User: The target is a histidine kinase from Actinomyces, possibly just one domain of it.

Target sequence: MGLILRQPDPNPESGPAASVPADPAVPTPLTRERVIALFKERGWRYFIDSEGDLGGIWDDATFYFFFHGEMKEIFWIHAKYPGTVDTSRLGVVREVLEDSHRRRPWPMAHYRIDDDGDIRIYAERAVDYEHGVTDDQLALHVYSAIASATGLFSRLDEALGR

Starting binder: MDVYFYFKNKGYSRRFLENFLKQLRIFLKASRYLKKNPKKVSRKFRRLLSVPPYPYEELYEFLKKQ

The two are predicted to dock like this:
């Protein structure tokens, strides 16, 4: 909500065949610029890292937003649990992830053992927008992906006593 | 045996399984694109694709029992 006053695009020369206003109900191709515009509209901070990948931080967790495929139609949201977990707690991590998968439709989660021998946890949600997406659908998908991943990470914190 | 029935007996919801299968299809599509266009895919995303969607191992074990 950065604007006090919105200025419509003036078009006093708009002819009958010159343009048609965008219909928000009509899906259009996914672009990275549309996702950035959503972040700006919501007042959400974001970054582009040194490898050119779009990301942001929610509840201390780092999120990446990937655009993949021949037409960049594959939208893949990837979240990293903040910090690491000692391997002595692997049973707890497995139980939390398994319970989430059994009880909830999202996110898809997994863990890896990093180079230091510690557990790192990830949550993901992907969609194939080969037929486009509306702004409302895109906003809902992004919100749902962030909420489901942060929800999982919160339940993991609780199970770990954090 | 019906794959939905197998996973339902393991406590998975139908909605989760449908979403997992959609994610798997997207993973395979992304992997095919990566194979054709390795220089067009970021290092982070290539590493992301090295892990199949969960619960791949349970699906694999189910198929072995058939």

Model: All the structures and binding effects here are predictions rather than measurements, so they may be mistaken.

User: What does S50D/Y54F do to the binder?

Model: It is predicted to leave binding about the same, so the starting design remains the current lead. Binder loop residue Y54 hydrogen-bonds to target E98 and rests against target H101. Phenylalanine keeps the H101 contact but lacks the hydroxyl, which suggests the hydrogen bond is dispensable. S50 only grazes target R112, and aspartate finds no stable partner.

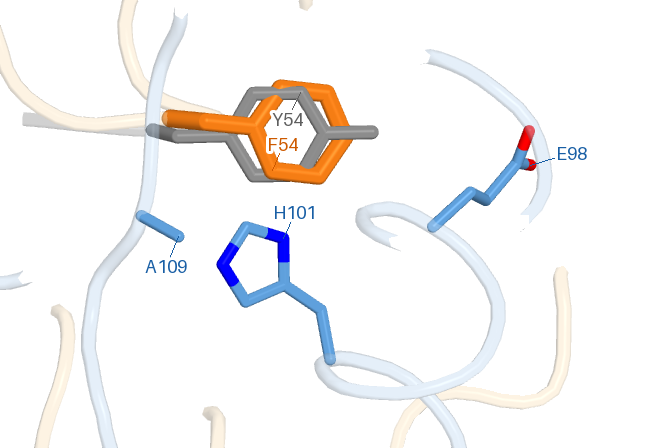
Y54F beside target E98, H101 and A109, with the old side chain in gray, the new one in orange and target residues in blue. Each close-up shows one of several predicted models, with close polar atoms joined by dashes; the text counts only contacts that most of the models share.

User: What about K29I/R43H?

Model: This pair is predicted to impair binding and is dropped. K29, in the binder's second helix, forms salt bridges with target E73, D128 and E130, while isoleucine keeps only the packing against I74. In the third helix, R43 pairs with target E51, which histidine hardly reaches. Both substitutions take positive charge away from acidic partners, so either could be responsible.

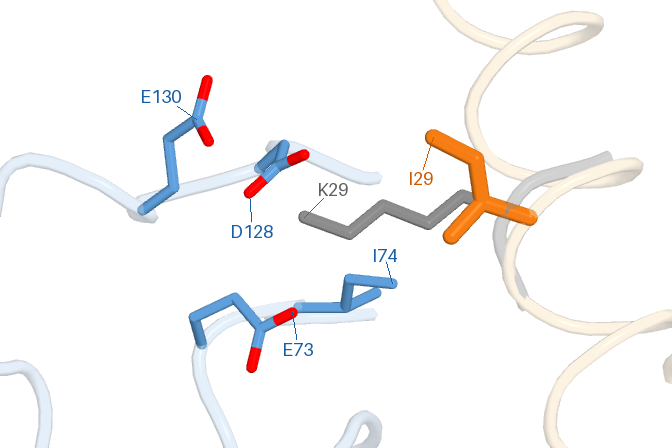
K29I with target E73, I74, D128 and E130.

User: And F27L/K44I?

Model: Binding is predicted to be severely impaired, and the current lead stays. In that design, binder F27 packs against target W76, while K44 forms salt bridges with target D49, E51 and D53 and lies against Y64 and F66. The variant has no reliable pose, so its contacts are unknown. Burying an uncharged side chain among those acids is a plausible cause, though losing the aromatic ring at 27 may also matter.

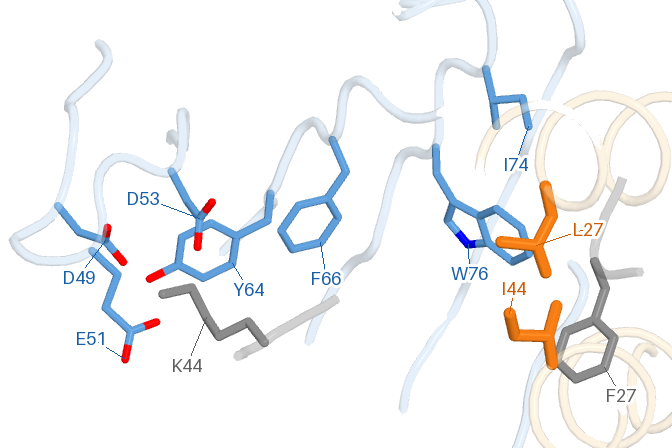
K44I and F27L laid onto the earlier design's pose, with target D49, E51, D53, Y64, F66 and W76.

User: How does Y12M/L34I fare?

Model: It is predicted to impair binding and is not kept. Y12, in the binder's first loop, lies against target H101 and R102, but methionine reaches only H101. Isoleucine at 34 loses the leucine's faint contact with target H68. Binder Y54 picks up target Y111, yet the backbone hydrogen bond from binder K10 to R102 disappears. The broad tyrosine ring may help seat this loop.

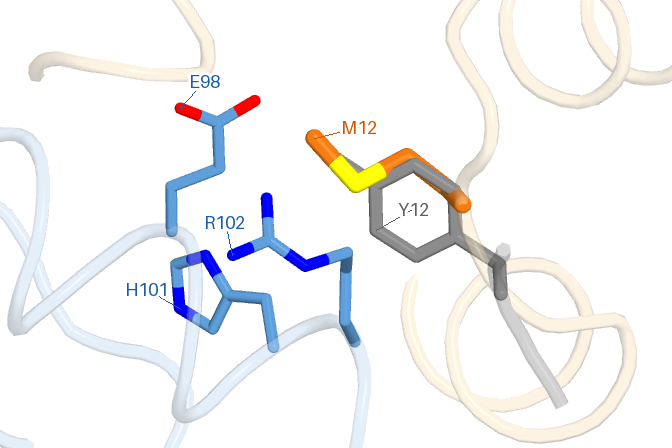
Y12M with target E98, H101 and R102.

User: What happens with N19W/F45V?

Model: Predicted binding is essentially unchanged, and so is the current lead. N19 in the second helix touches target W106, and tryptophan extends to P105 as well. Valine at 45 keeps target F66 and H68 but falls short of W76, which binder A30 now meets. Some packing by binder Y12, F16 and I26 is lost. Gains and losses may cancel, or both substitutions may simply be tolerated.

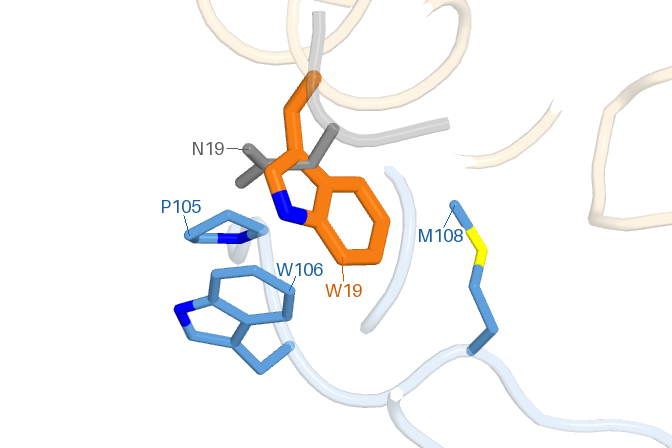
N19W with target P105, W106 and M108.

User: What does the step N19I/L48N give?

Model: The prediction is impaired binding, so it is set aside. L48, in the third helix, packs against target F66, W76, H78 and E124. Asparagine hydrogen-bonds to H78 but gives up the rest. Isoleucine at 19 covers target P105 and W106, much as tryptophan does. That makes the polar residue on a largely aromatic patch the likelier cause.

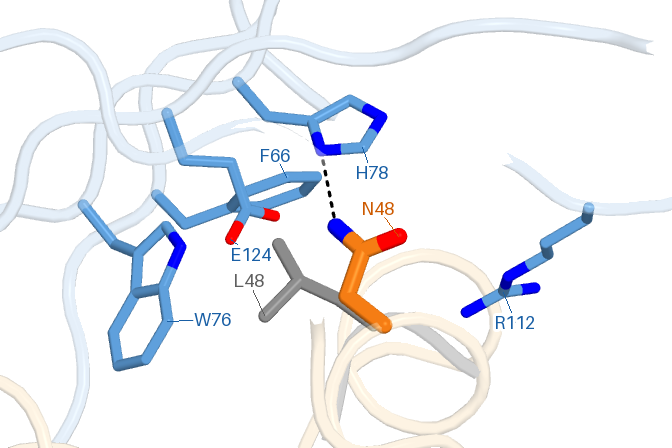
L48N with target F66, W76, H78, R112 and E124.

User: And K29L/Y33F?

Model: These are predicted to impair binding and are not carried forward. Leucine at 29 loses the salt bridges to target E73, D128 and E130 and only brushes I74 and D128. Farther along the second helix, phenylalanine at 33 rests on target H68, G69 and E70 just as tyrosine does. The contacts point to the missing lysine, without clearing Y33F.

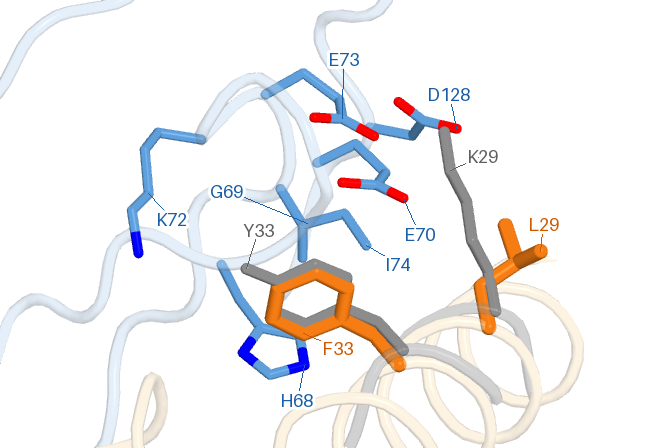
Y33F and K29L with target H68, G69, E70, E73, I74 and D128.

User: What about L48I/Y60Q?

Model: This pair is predicted to improve binding and becomes the current lead. Isoleucine at 48 stays on target F66, W76 and H78 and no longer touches E124. Position 60, in the fourth helix, has no lasting target contact with either side chain. Isoleucine's shape may suit the aromatic patch, but the contacts do not explain the gain, and neither substitution can be credited alone.

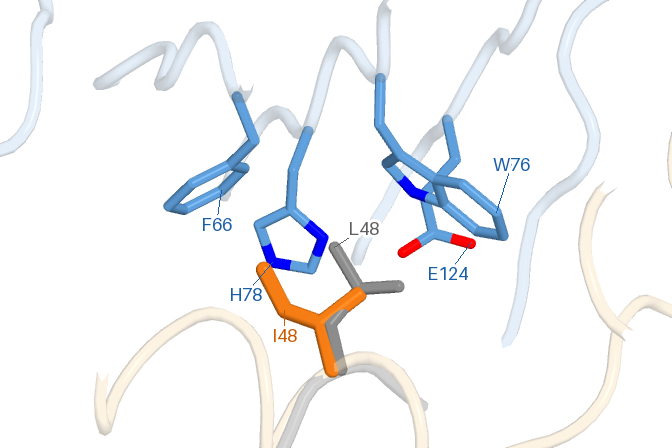
L48I with target F66, W76, H78 and E124.

User: How does F16M/I26S compare with that?

Model: It is predicted to impair binding, so the current lead stands. Both positions are in the second helix. F16 spans target H101, P105 and M108, whereas methionine keeps only P105. I26 sits against target I74, W76, A126, V127 and D128, all of which the small, polar serine merely skims. Reduced nonpolar packing at either site could account for the result.

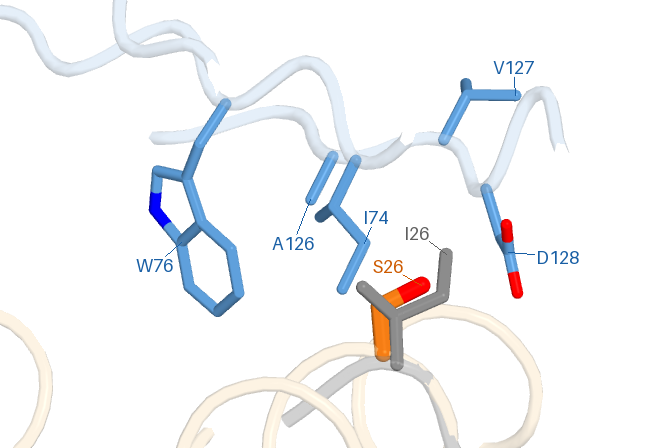
I26S with target I74, W76, A126, V127 and D128.

User: What is the effect of K29T/R47M?

Model: Binding is predicted to be impaired, and the pair is discarded. Threonine at 29 makes no salt bridges and scarcely reaches target I74. Methionine at 47 loses only a marginal contact with target R112. Variants with isoleucine, leucine and threonine at 29 all do worse, suggesting that the target's E73, D128 and E130 favor a long, positive side chain.

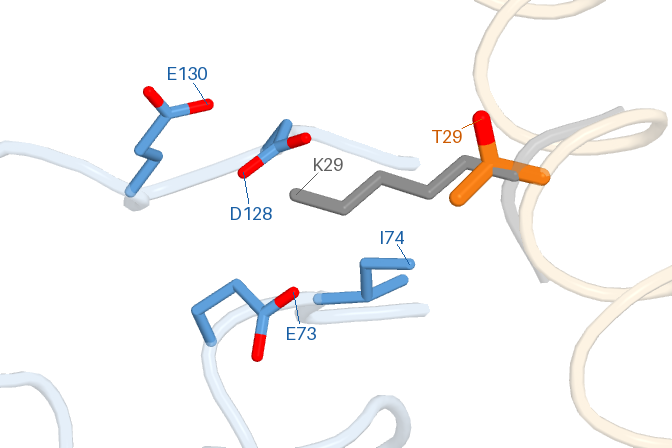
K29T with target E73, I74, D128 and E130.

User: And K10S/K44F?

Model: This step is predicted to impair binding sharply and is rejected. Serine at 10, in the first helix, preserves the backbone hydrogen bond to target R102. Phenylalanine at 44 leaves target D49, E51 and D53 for H68 and W76, and the whole binder shifts. Binder R43 now pairs with D53, but binder A30 and Y33 lose their contacts with H68. Together with K44I, this suggests that the charge at 44 anchors the pose.

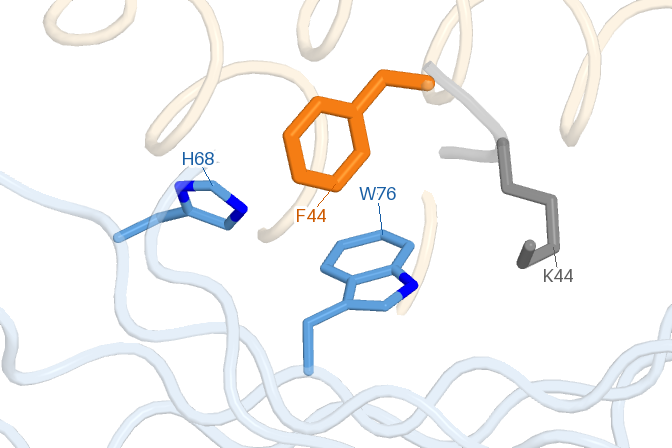
K44F with target H68 and W76, the old binder laid onto the new pose.

User: What does Q23V/Y33T do?

Model: It is predicted to impair binding, leaving the current lead in place. Q23, in the second helix, packs on target M108 and hydrogen-bonds to the backbone of target A126. Valine cannot make that bond and is almost out of reach of M108. Threonine at 33 keeps target H68 and G69 but loses E70, which pairs with binder K36 instead. The lost backbone bond is a reasonable suspect, as is the missing ring.

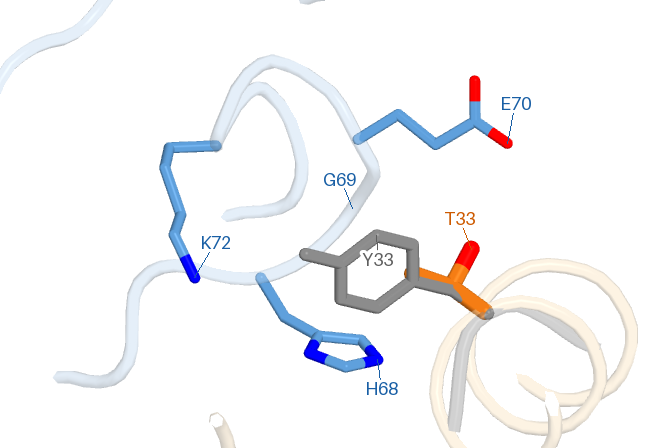
Y33T with target H68, G69, E70 and K72.

User: What about Y33F/L49Y?

Model: Impaired binding is predicted, so neither is kept. Phenylalanine at 33 again holds target H68, G69 and E70. L49, in the third helix, packs against target W76, but tyrosine makes no settled contact, and neighboring binder I48 loses W76 too. The larger ring probably fits poorly there, although a cost from removing the hydroxyl at 33 remains possible.

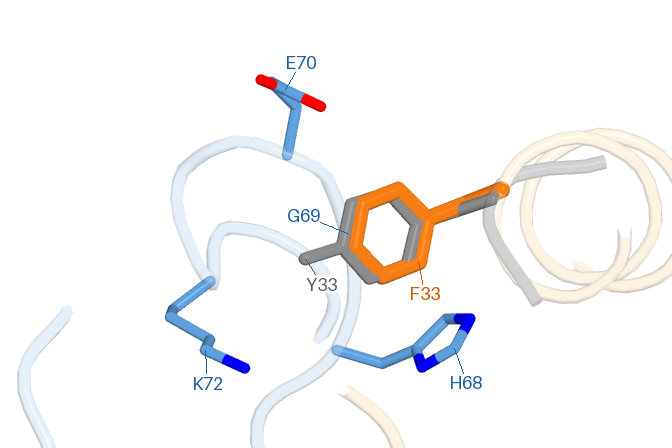
Y33F with target H68, G69, E70 and K72.

User: And L34H/L49W?

Model: These are predicted to impair binding greatly and are dropped. Histidine at 34 grazes target H68, as leucine does. Tryptophan at 49 loses target W76, and farther away binder Y12, F16 and F20 lose their packing on target H101, P105 and M108, respectively. Bulk at 49 may disturb how the helices sit, though the histidine could also unsettle the binder's fold.

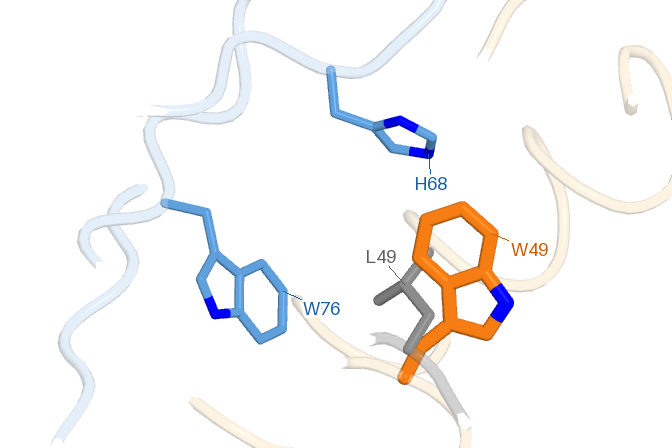
L49W with target H68 and W76.

User: How does K44R/L49M fare?

Model: No real change in binding is predicted, and the current lead is retained. Arginine at 44 keeps salt bridges to target D49 and D53, makes a backbone hydrogen bond with E51 and hydrogen-bonds to Y64. Methionine at 49 still packs on target W76. Preserving positive charge at 44 and a flexible, nonpolar chain at 49 appears to be enough.

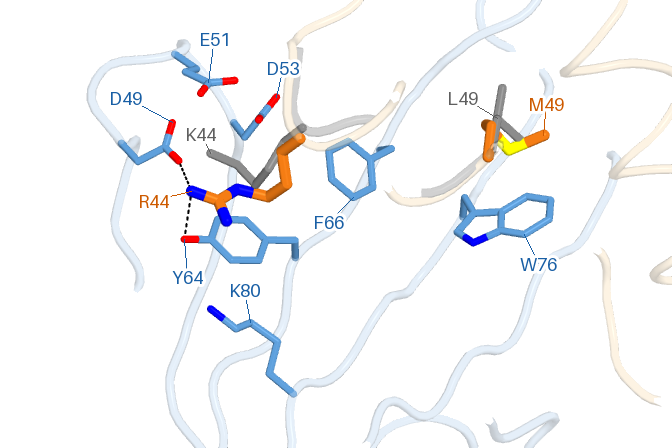
K44R and L49M with target D49, E51, D53, Y64, F66 and W76.

User: What happens with I26N/Y33T?

Model: The pair is predicted to impair binding heavily and is not adopted. Asparagine at 26 keeps target I74 and hydrogen-bonds to the backbone of A126, but loses the packing on W76, V127 and D128. Binder Q23 meanwhile loses its own bond to A126. Threonine at 33 bonds to the backbone of target E70 but leaves H68. As with serine at 26, polar chemistry seems a poor replacement for nonpolar packing, though Y33T may share the cost.

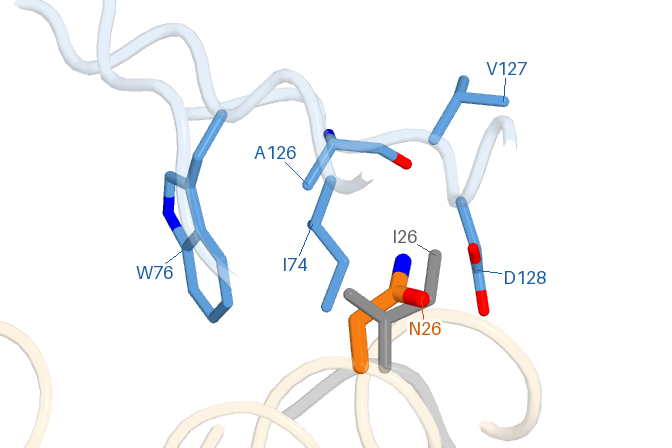
I26N with target I74, W76, A126, V127 and D128.

User: What about S13R/P55L?

Model: This step is predicted to improve binding, making it the current lead. In the binder's first loop, S13 shares a backbone-to-backbone hydrogen bond with target R102, while arginine bonds to the backbone of target R103. Binder N19 also gains a bond to the backbone of target P105. Position 55, in the fourth helix, has no steady target contact either way. The new bonds may secure this edge, but leucine could also help through the binder's fold.

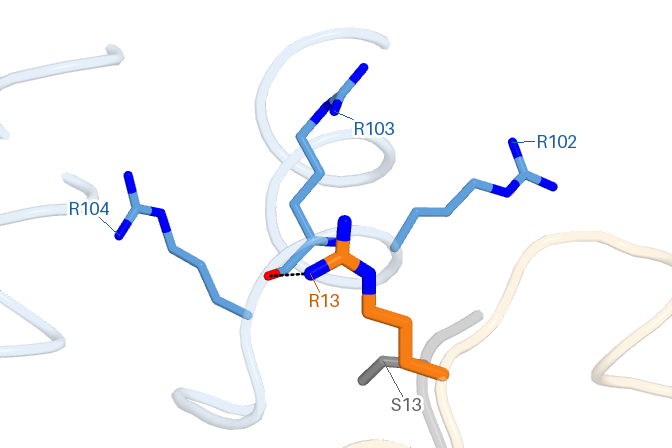
S13R with target R102, R103 and R104.

User: And F20L/R43K?

Model: Binding is predicted to be strongly impaired, so the current lead holds. F20, in the second helix, packs on target M108, which leucine only just reaches. Lysine at 43 keeps the charge but loses the salt bridge to target E51, perhaps because it is shorter than arginine. Binder Y54 also loses its contacts with target E98 and H101. Both substitutions look conservative, yet reach and shape seem to matter at one site or both.

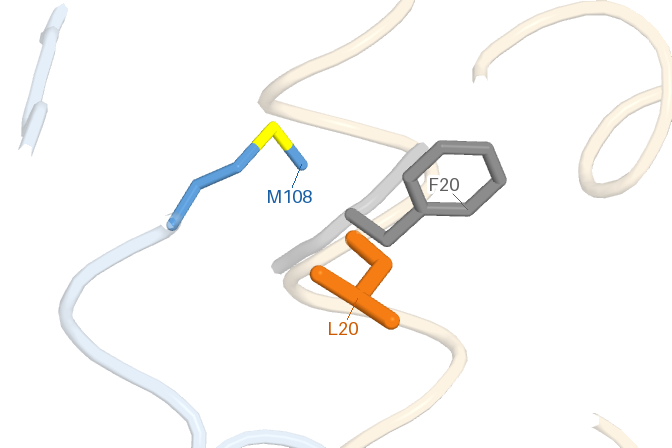
F20L with target M108.

User: Which design is best overall, and what does this target want from a binder?

Model: The best carries S13R/L48I/P55L/Y60Q. It is predicted to bind far better than the starting design, with a confidently modelled interface.

Final binder: MDVYFYFKNKGYRRRFLENFLKQLRIFLKASRYLKKNPKKVSRKFRRILSVPPYLYEELQEFLKKQ

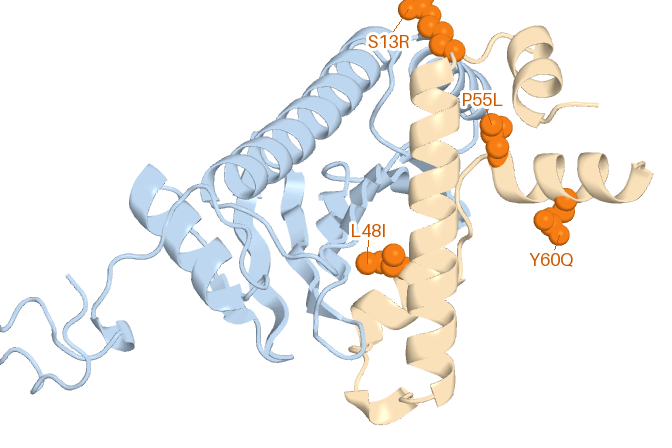
The final complex, with the target in pale blue, the binder in pale orange and side chains that differ from the start as orange spheres.

Because the substitutions come in pairs, each positional preference is an inference. The predictions favor positive charge against the target's acidic patches: lysine or arginine at binder 44 for D49, E51 and D53, lysine at 29 for E73 and D128, and arginine at 43 for E51.

Between those patches they favor nonpolar packing around target W76, with isoleucine at binder 26 and 48 and leucine or methionine at 49. They also support keeping the binder's aromatic Y12, F16 and F20 against target H101, P105 and M108, along with F27 on W76 and Y33 by H68. Binder Q23 and R13 supply hydrogen bonds to the target's backbone, and R13 is favored together with L55, as I48 is with Q60. Binder positions 19, 45, 50 and 54 appear to allow some variation.

The predictions argue against uncharged residues at binder 29 or 44, small polar ones at 26 or 48, and large aromatic rings at 49.